# An antibody Fv against Mycoplasma-family signal peptidase I: edits at the modelled interface

## The starting design

The starting design was an antibody Fv that sat against several strands and neighbouring loops of signal peptidase I from Mesomycoplasma. All structures and binding outcomes described here were computed, not measured.

Starting design: VH: QVQLVESGGGVVRPGRSLRLSCAASGFTFSDHNMNWVRQAPGKGLEWVAYIKSDGSEKYYRDSVKGRFTISRDDSKNTLYLQMNSLRTEDTAVYYCARDNANVKYDGENVNIFAVWGLGTTVTVSS VL: DIVMTQSPLSLSVTPGEPASISCRSSQSYLENNGPNLIDWYLQKPGHSPQLLIYLILIRASGVPDRFSGSGSGTEYTLKISRVEAEDVGVYYCMQSTEYPLTFGQGTKLEIK

Target sequence: MFPTLQHGQKIFINRVKSPKRNDIVAFNYKEIVLIKRILGLPGDKIIVKDNEIYINDKKVATFIKSATFLFDGIVPENKFFAVGDNLENSSDSRDFGFFDLDDVIGIL

Numbering is sequential along each chain, and binder residues are marked VH or VL.

CDR-H3 lay along a target strand. VH N102 made a backbone-to-backbone hydrogen bond with target V33, and VH K104 did the same with target V33 and I35. Both also touched target I32, while VH V103 rested on target V33 and VH Y105 on target I35. VH D106 reached the target loop containing D85, N86 and N89. The light chain added nonpolar contacts: VL P35 with target I24 and L108, VL L55 with target I35, and VL I58 with target I105.

## CDR-H3 and its light-chain surroundings

The first variant carried VH N102R, at a residue that touched target I32 and paired with the backbone of target V33. Predicted binding was improved, and the variant became the working design. The arginine kept the backbone pairing and hydrogen-bonded to the backbone of target E31, although the packing against target I32 was gone. Its longer reach may have helped it find a polar partner while the main chain stayed in register.

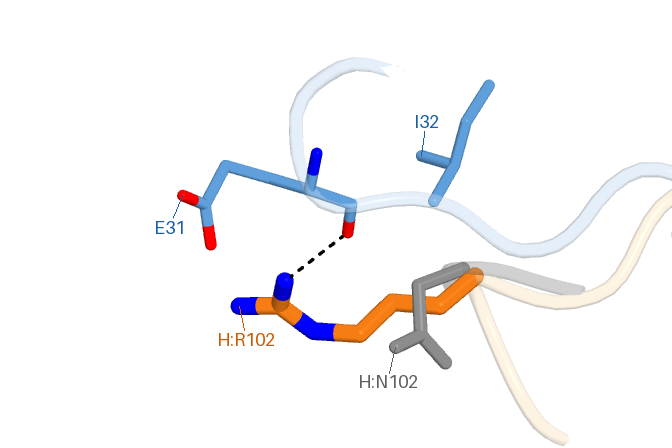
VH N102R, with the old side chain in gray, the new one in orange, and target E31 and I32 in blue. Each close-up shows one of several predicted models, with close polar atoms joined by dashes; only those that persist from model to model count as bonds in the text.

VH V103N and VH V110T were then made together. VH V103 lay against target V33, whereas VH V110 only grazed target I35. Predicted binding was sharply reduced, and neither edit was kept. The variant could not be placed on the target with confidence, so its contacts were unknown. A polar amide probably suited target V33 less well than valine had, but the effects of the two edits could not be separated.

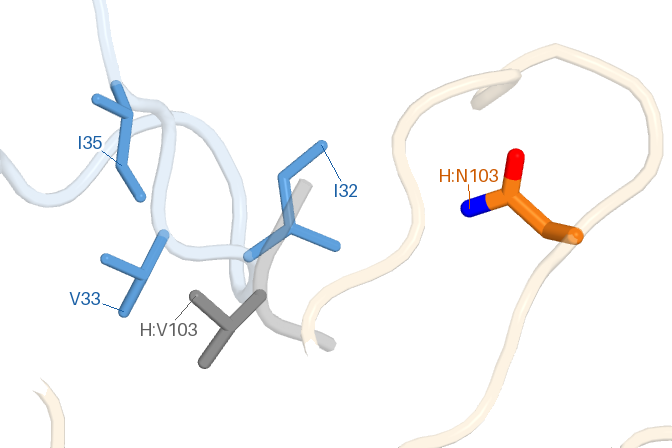
VH V103N near target I32, V33 and I35, with the variant laid onto the earlier design's pose.

The next variant combined VH D106K with VL P35M. The aspartate hydrogen-bonded to the backbone of target D85 and N86 and leaned on N86, while the proline sat against target I24 and L108. The pair was predicted to diminish binding greatly and was dropped. No reliable binding arrangement emerged. A carboxylate can accept hydrogen bonds from backbone amides, which the longer, positively charged lysine cannot, and methionine lacks proline's restraint on the main chain. Either change could have been responsible.

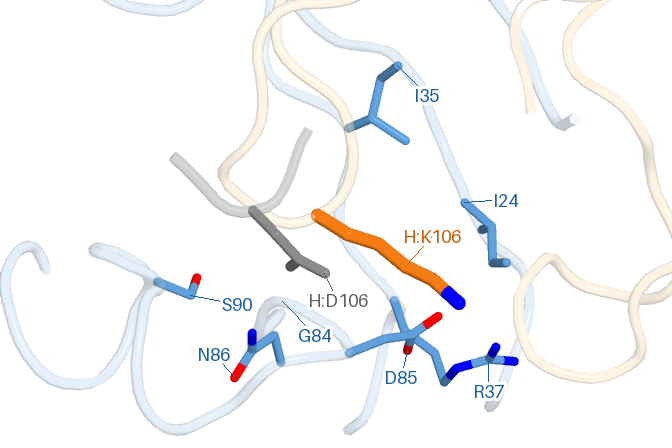
VH D106K near target residues including R37, D85 and N86, with the variant laid onto the earlier design's pose.

VH D99N and VH V110P altered the flanks of CDR-H3, where the aspartate had no lasting target contact and the valine brushed target I35. Predicted binding was improved, and both edits joined VH N102R in the working design. Neither new residue touched the target consistently, but between them in the loop, VH V103 gained contact with target I35 and VH K104 with target L34. Removing a charge, stiffening the backbone, or both may have settled CDR-H3 against the strand.

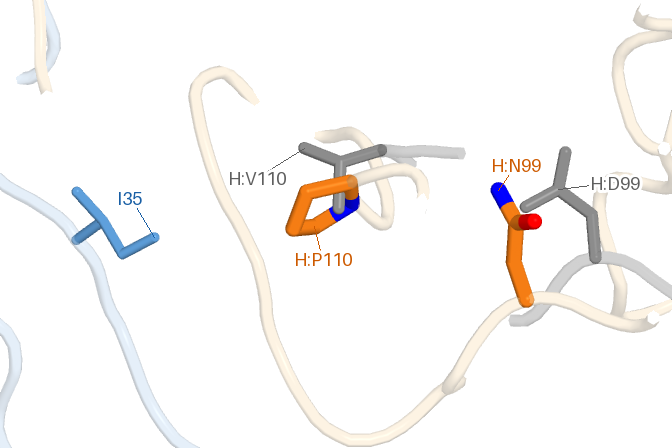
VH V110P and VH D99N, shown with target I35.

Another variant paired VH V103W with VL S61I. The valine now touched both target V33 and I35, while the serine made no regular contact. A large reduction in predicted binding followed, and the working design was retained. The variant's position on the target was too uncertain to assign contacts. Tryptophan is hydrophobic but may have been too bulky for the space valine filled. Together with the asparagine variant, this suggested a preference for a small nonpolar residue at VH 103, although neither substitution was tested alone.

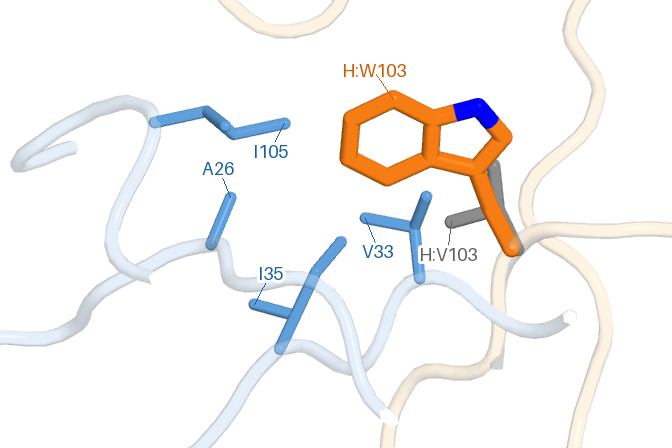
VH V103W, shown with target A26, V33, I35 and I105.

VH G107L was tried together with VL I58M. The glycine lightly touched target N89, and the isoleucine rested against target I105. These edits were predicted to diminish binding severely and were not carried forward. Again, no dependable pose was found. Glycine permits backbone turns that leucine adopts poorly, and flexible methionine may have fitted target I105 less well than branched isoleucine. Both explanations remained untested.

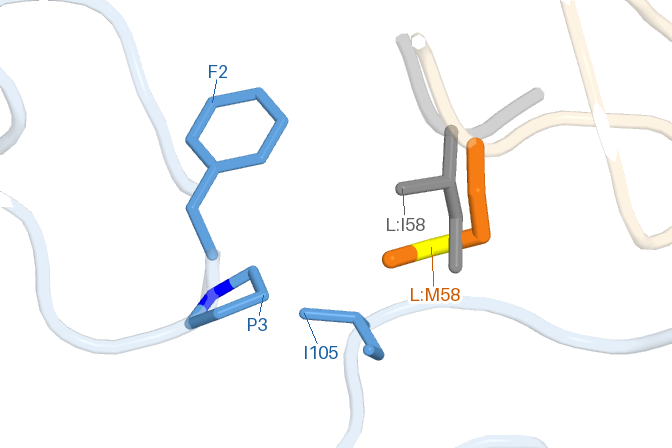
VL I58M, shown with target F2, P3 and I105.

## The light chain at the target's C-terminal end

VL N36F replaced a CDR-L1 residue that lay against target L108 and hydrogen-bonded to its backbone. Predicted binding was reduced, so the asparagine stayed. The phenylalanine made no sustained target contact. Elsewhere, VH V103 lost target I35, VL L55 lost target L108, and VH Y105 lost a hydrogen bond to target D85. A new salt bridge from VH R102 to target E31 and new packing of VL L57 against target L108 apparently did not compensate. The ring may have been hard to accommodate here, shifting both chains on the target.

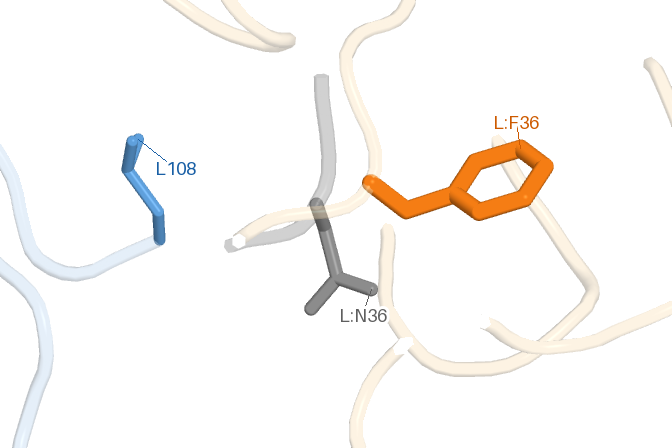
VL N36F, shown with target L108.

In CDR-L2, VL L57F replaced a leucine that contacted target I105. This edit was predicted to boost binding and was added to the working design. The phenylalanine lay against target G106 instead. Because glycine has no side chain, it leaves the strand's backbone accessible, and a flat aromatic ring plausibly covered that surface better than leucine could.

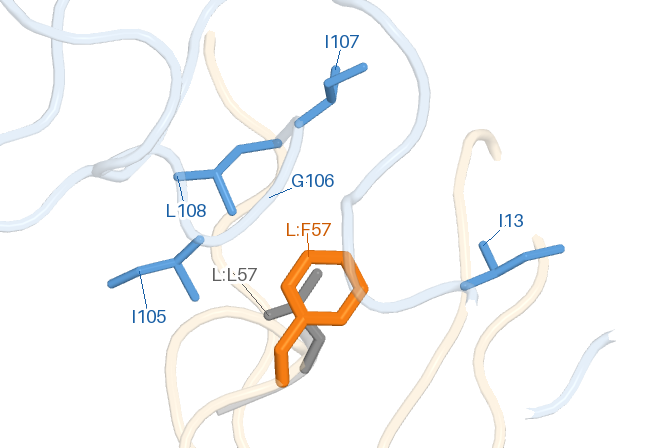
VL L57F, shown with target I13, I105, G106, I107 and L108.

## The periphery of the binding site

VH H32N in CDR-H1 and VL I38V in CDR-L1 changed two residues that had no persistent contact with the target. Predicted binding was essentially unchanged, and the edits were not adopted. Neither replacement engaged the target. VL N33 gained a hydrogen bond to target R37, while VH V103 lost its contact with target V33. These indirect changes may have offset each other or simply mattered little.

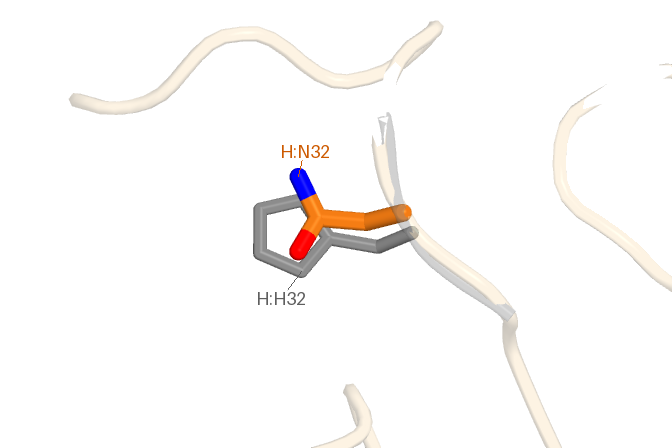
VH H32N in the paired variant, with no target residue close enough to be drawn.

VH H32N was next made alone, again replacing a histidine outside the contact surface. It left predicted binding about the same and was not kept. The asparagine also found no steady partner on the target, which probably explained the lack of effect.

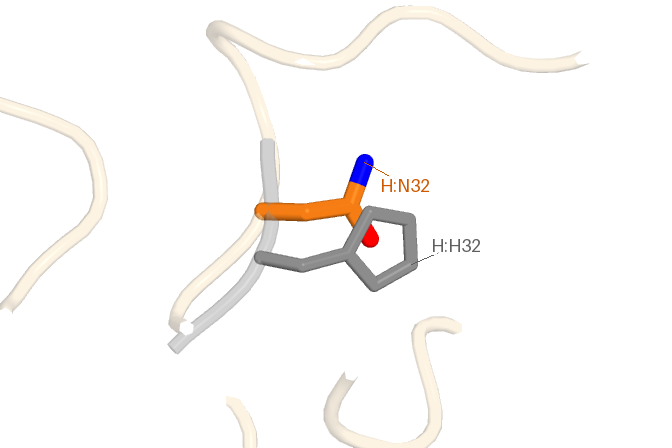
VH H32N as a single edit, with no target residue close enough to be drawn.

VL I38V alone shortened the noncontacting isoleucine by one carbon. Predicted binding was effectively unchanged, and the working design stood. The valine stayed off the target, and the contact between VH V103 and target V33 disappeared again. That particular contact therefore seemed dispensable, at least while VH V103 still touched target I35.

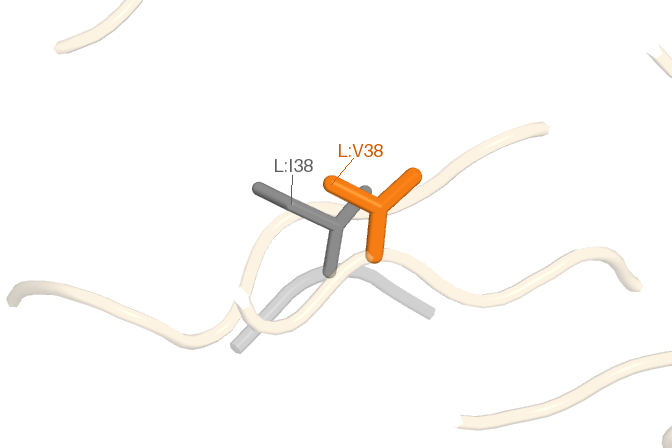
VL I38V, with no target residue close enough to be drawn.

## CDR-H3 at the target loop

VH D106Y replaced the aspartate that touched target N86 and hydrogen-bonded to the backbone of target D85 and N86. This single edit greatly reduced predicted binding and was discarded. The tyrosine still lay against both target residues, but the hydrogen bonds were gone. Aromatic packing apparently could not replace a short, charged acceptor at this loop. The result also fitted the earlier variant containing VH D106K.

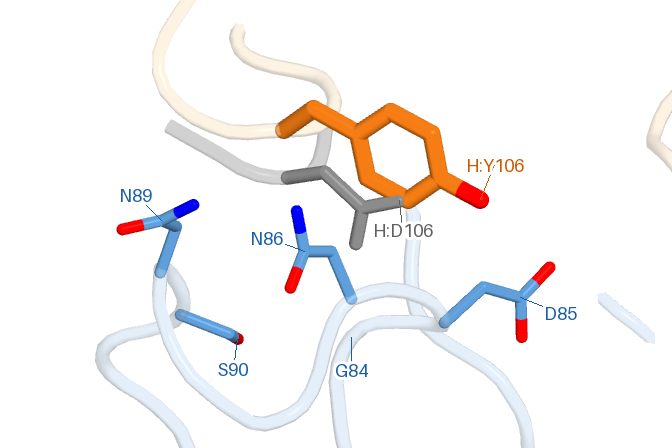
VH D106Y, shown with target G84, D85, N86, N89 and S90.

## CDR-L1 and CDR-L3

VL Y29S and VL E98Q removed an aromatic ring and a negative charge at positions without stable target contacts. There was no appreciable change in predicted binding, and neither edit was retained. The new residues likewise stayed clear of the interface. VH R102 regained its hydrogen bond to the backbone of target E31, which had lapsed in the working design. Its return without a benefit suggested that this bond might not fully explain the earlier gain from arginine.

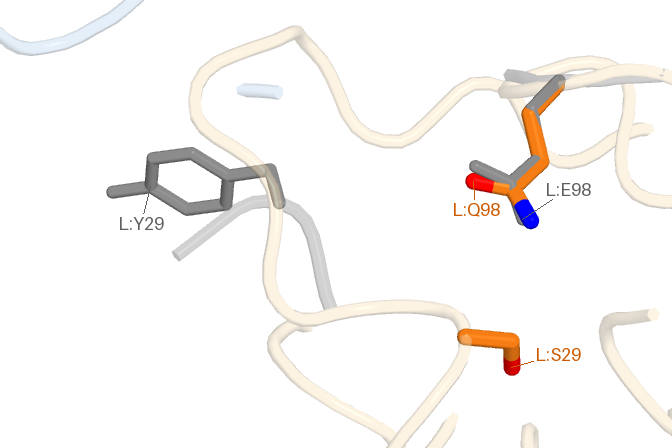
VL Y29S and VL E98Q, with the old binder laid onto the new pose and no target residue close enough to be drawn.

VL P35I changed the proline that by then nestled against target I24, I35 and L108. The edit was predicted to diminish binding, and the proline was kept. The isoleucine still touched target I24 and I35 but not L108. VL N36 also lost its packing against target L108, VH Y105 its hydrogen bond to target D85, and VH V103 its contact with target V33. Since isoleucine is also nonpolar, proline's compact ring and restricted backbone were the likely advantage.

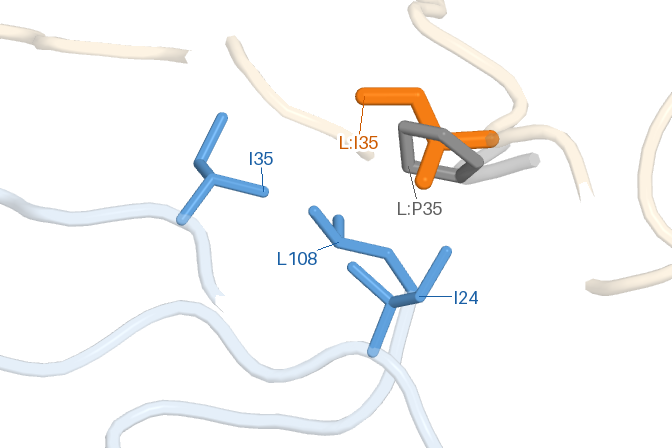
VL P35I, shown with target I24, I35 and L108.

## The resulting interface

The best design overall carried VH D99N, VH N102R, VH V110P and VL L57F. Its predicted binding was greatly improved over the start, and its interface was modelled with moderate confidence.

Final design: VH: QVQLVESGGGVVRPGRSLRLSCAASGFTFSDHNMNWVRQAPGKGLEWVAYIKSDGSEKYYRDSVKGRFTISRDDSKNTLYLQMNSLRTEDTAVYYCARNNARVKYDGENPNIFAVWGLGTTVTVSS VL: DIVMTQSPLSLSVTPGEPASISCRSSQSYLENNGPNLIDWYLQKPGHSPQLLIYLIFIRASGVPDRFSGSGSGTEYTLKISRVEAEDVGVYYCMQSTEYPLTFGQGTKLEIK

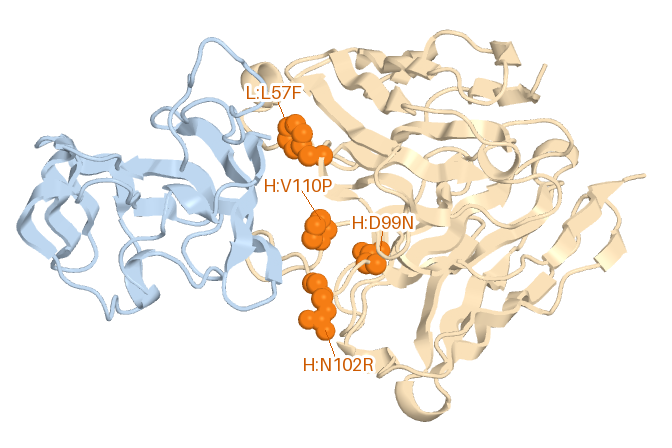
The whole final complex, with the target in pale blue, the binder in pale orange, and side chains that differ from the start as orange spheres.

The predictions favored a CDR-H3 that paired its backbone with target V33 and I35 and continued to the target loop at D85 to N89. Arginine was preferred to asparagine at VH 102, and VH Y105 bridged the two regions by touching target I35 and hydrogen-bonding to target D85. The clearest side-chain preference was for aspartate at VH 106, probably as an acceptor for the target's backbone. Paired edits gave less certain support to a small nonpolar residue at VH 103, glycine at VH 107, and the combination of VH N99 and VH P110 on the loop's flanks.

In the light chain, the predictions favored close-fitting coverage of the target's nonpolar surface: proline at VL 35 and asparagine at VL 36 beside target L108, an aromatic ring at VL 57 over target G106 and, tentatively, isoleucine at VL 58 against target I105. They disfavored an aromatic residue at VH 106 or VL 36 and isoleucine in place of the VL 35 proline. They also cautioned against polar or bulky residues at VH 103 and a positive charge at VH 106, while the peripheral edits at VH 32 and VL 29, 38 and 98 offered no predicted gain.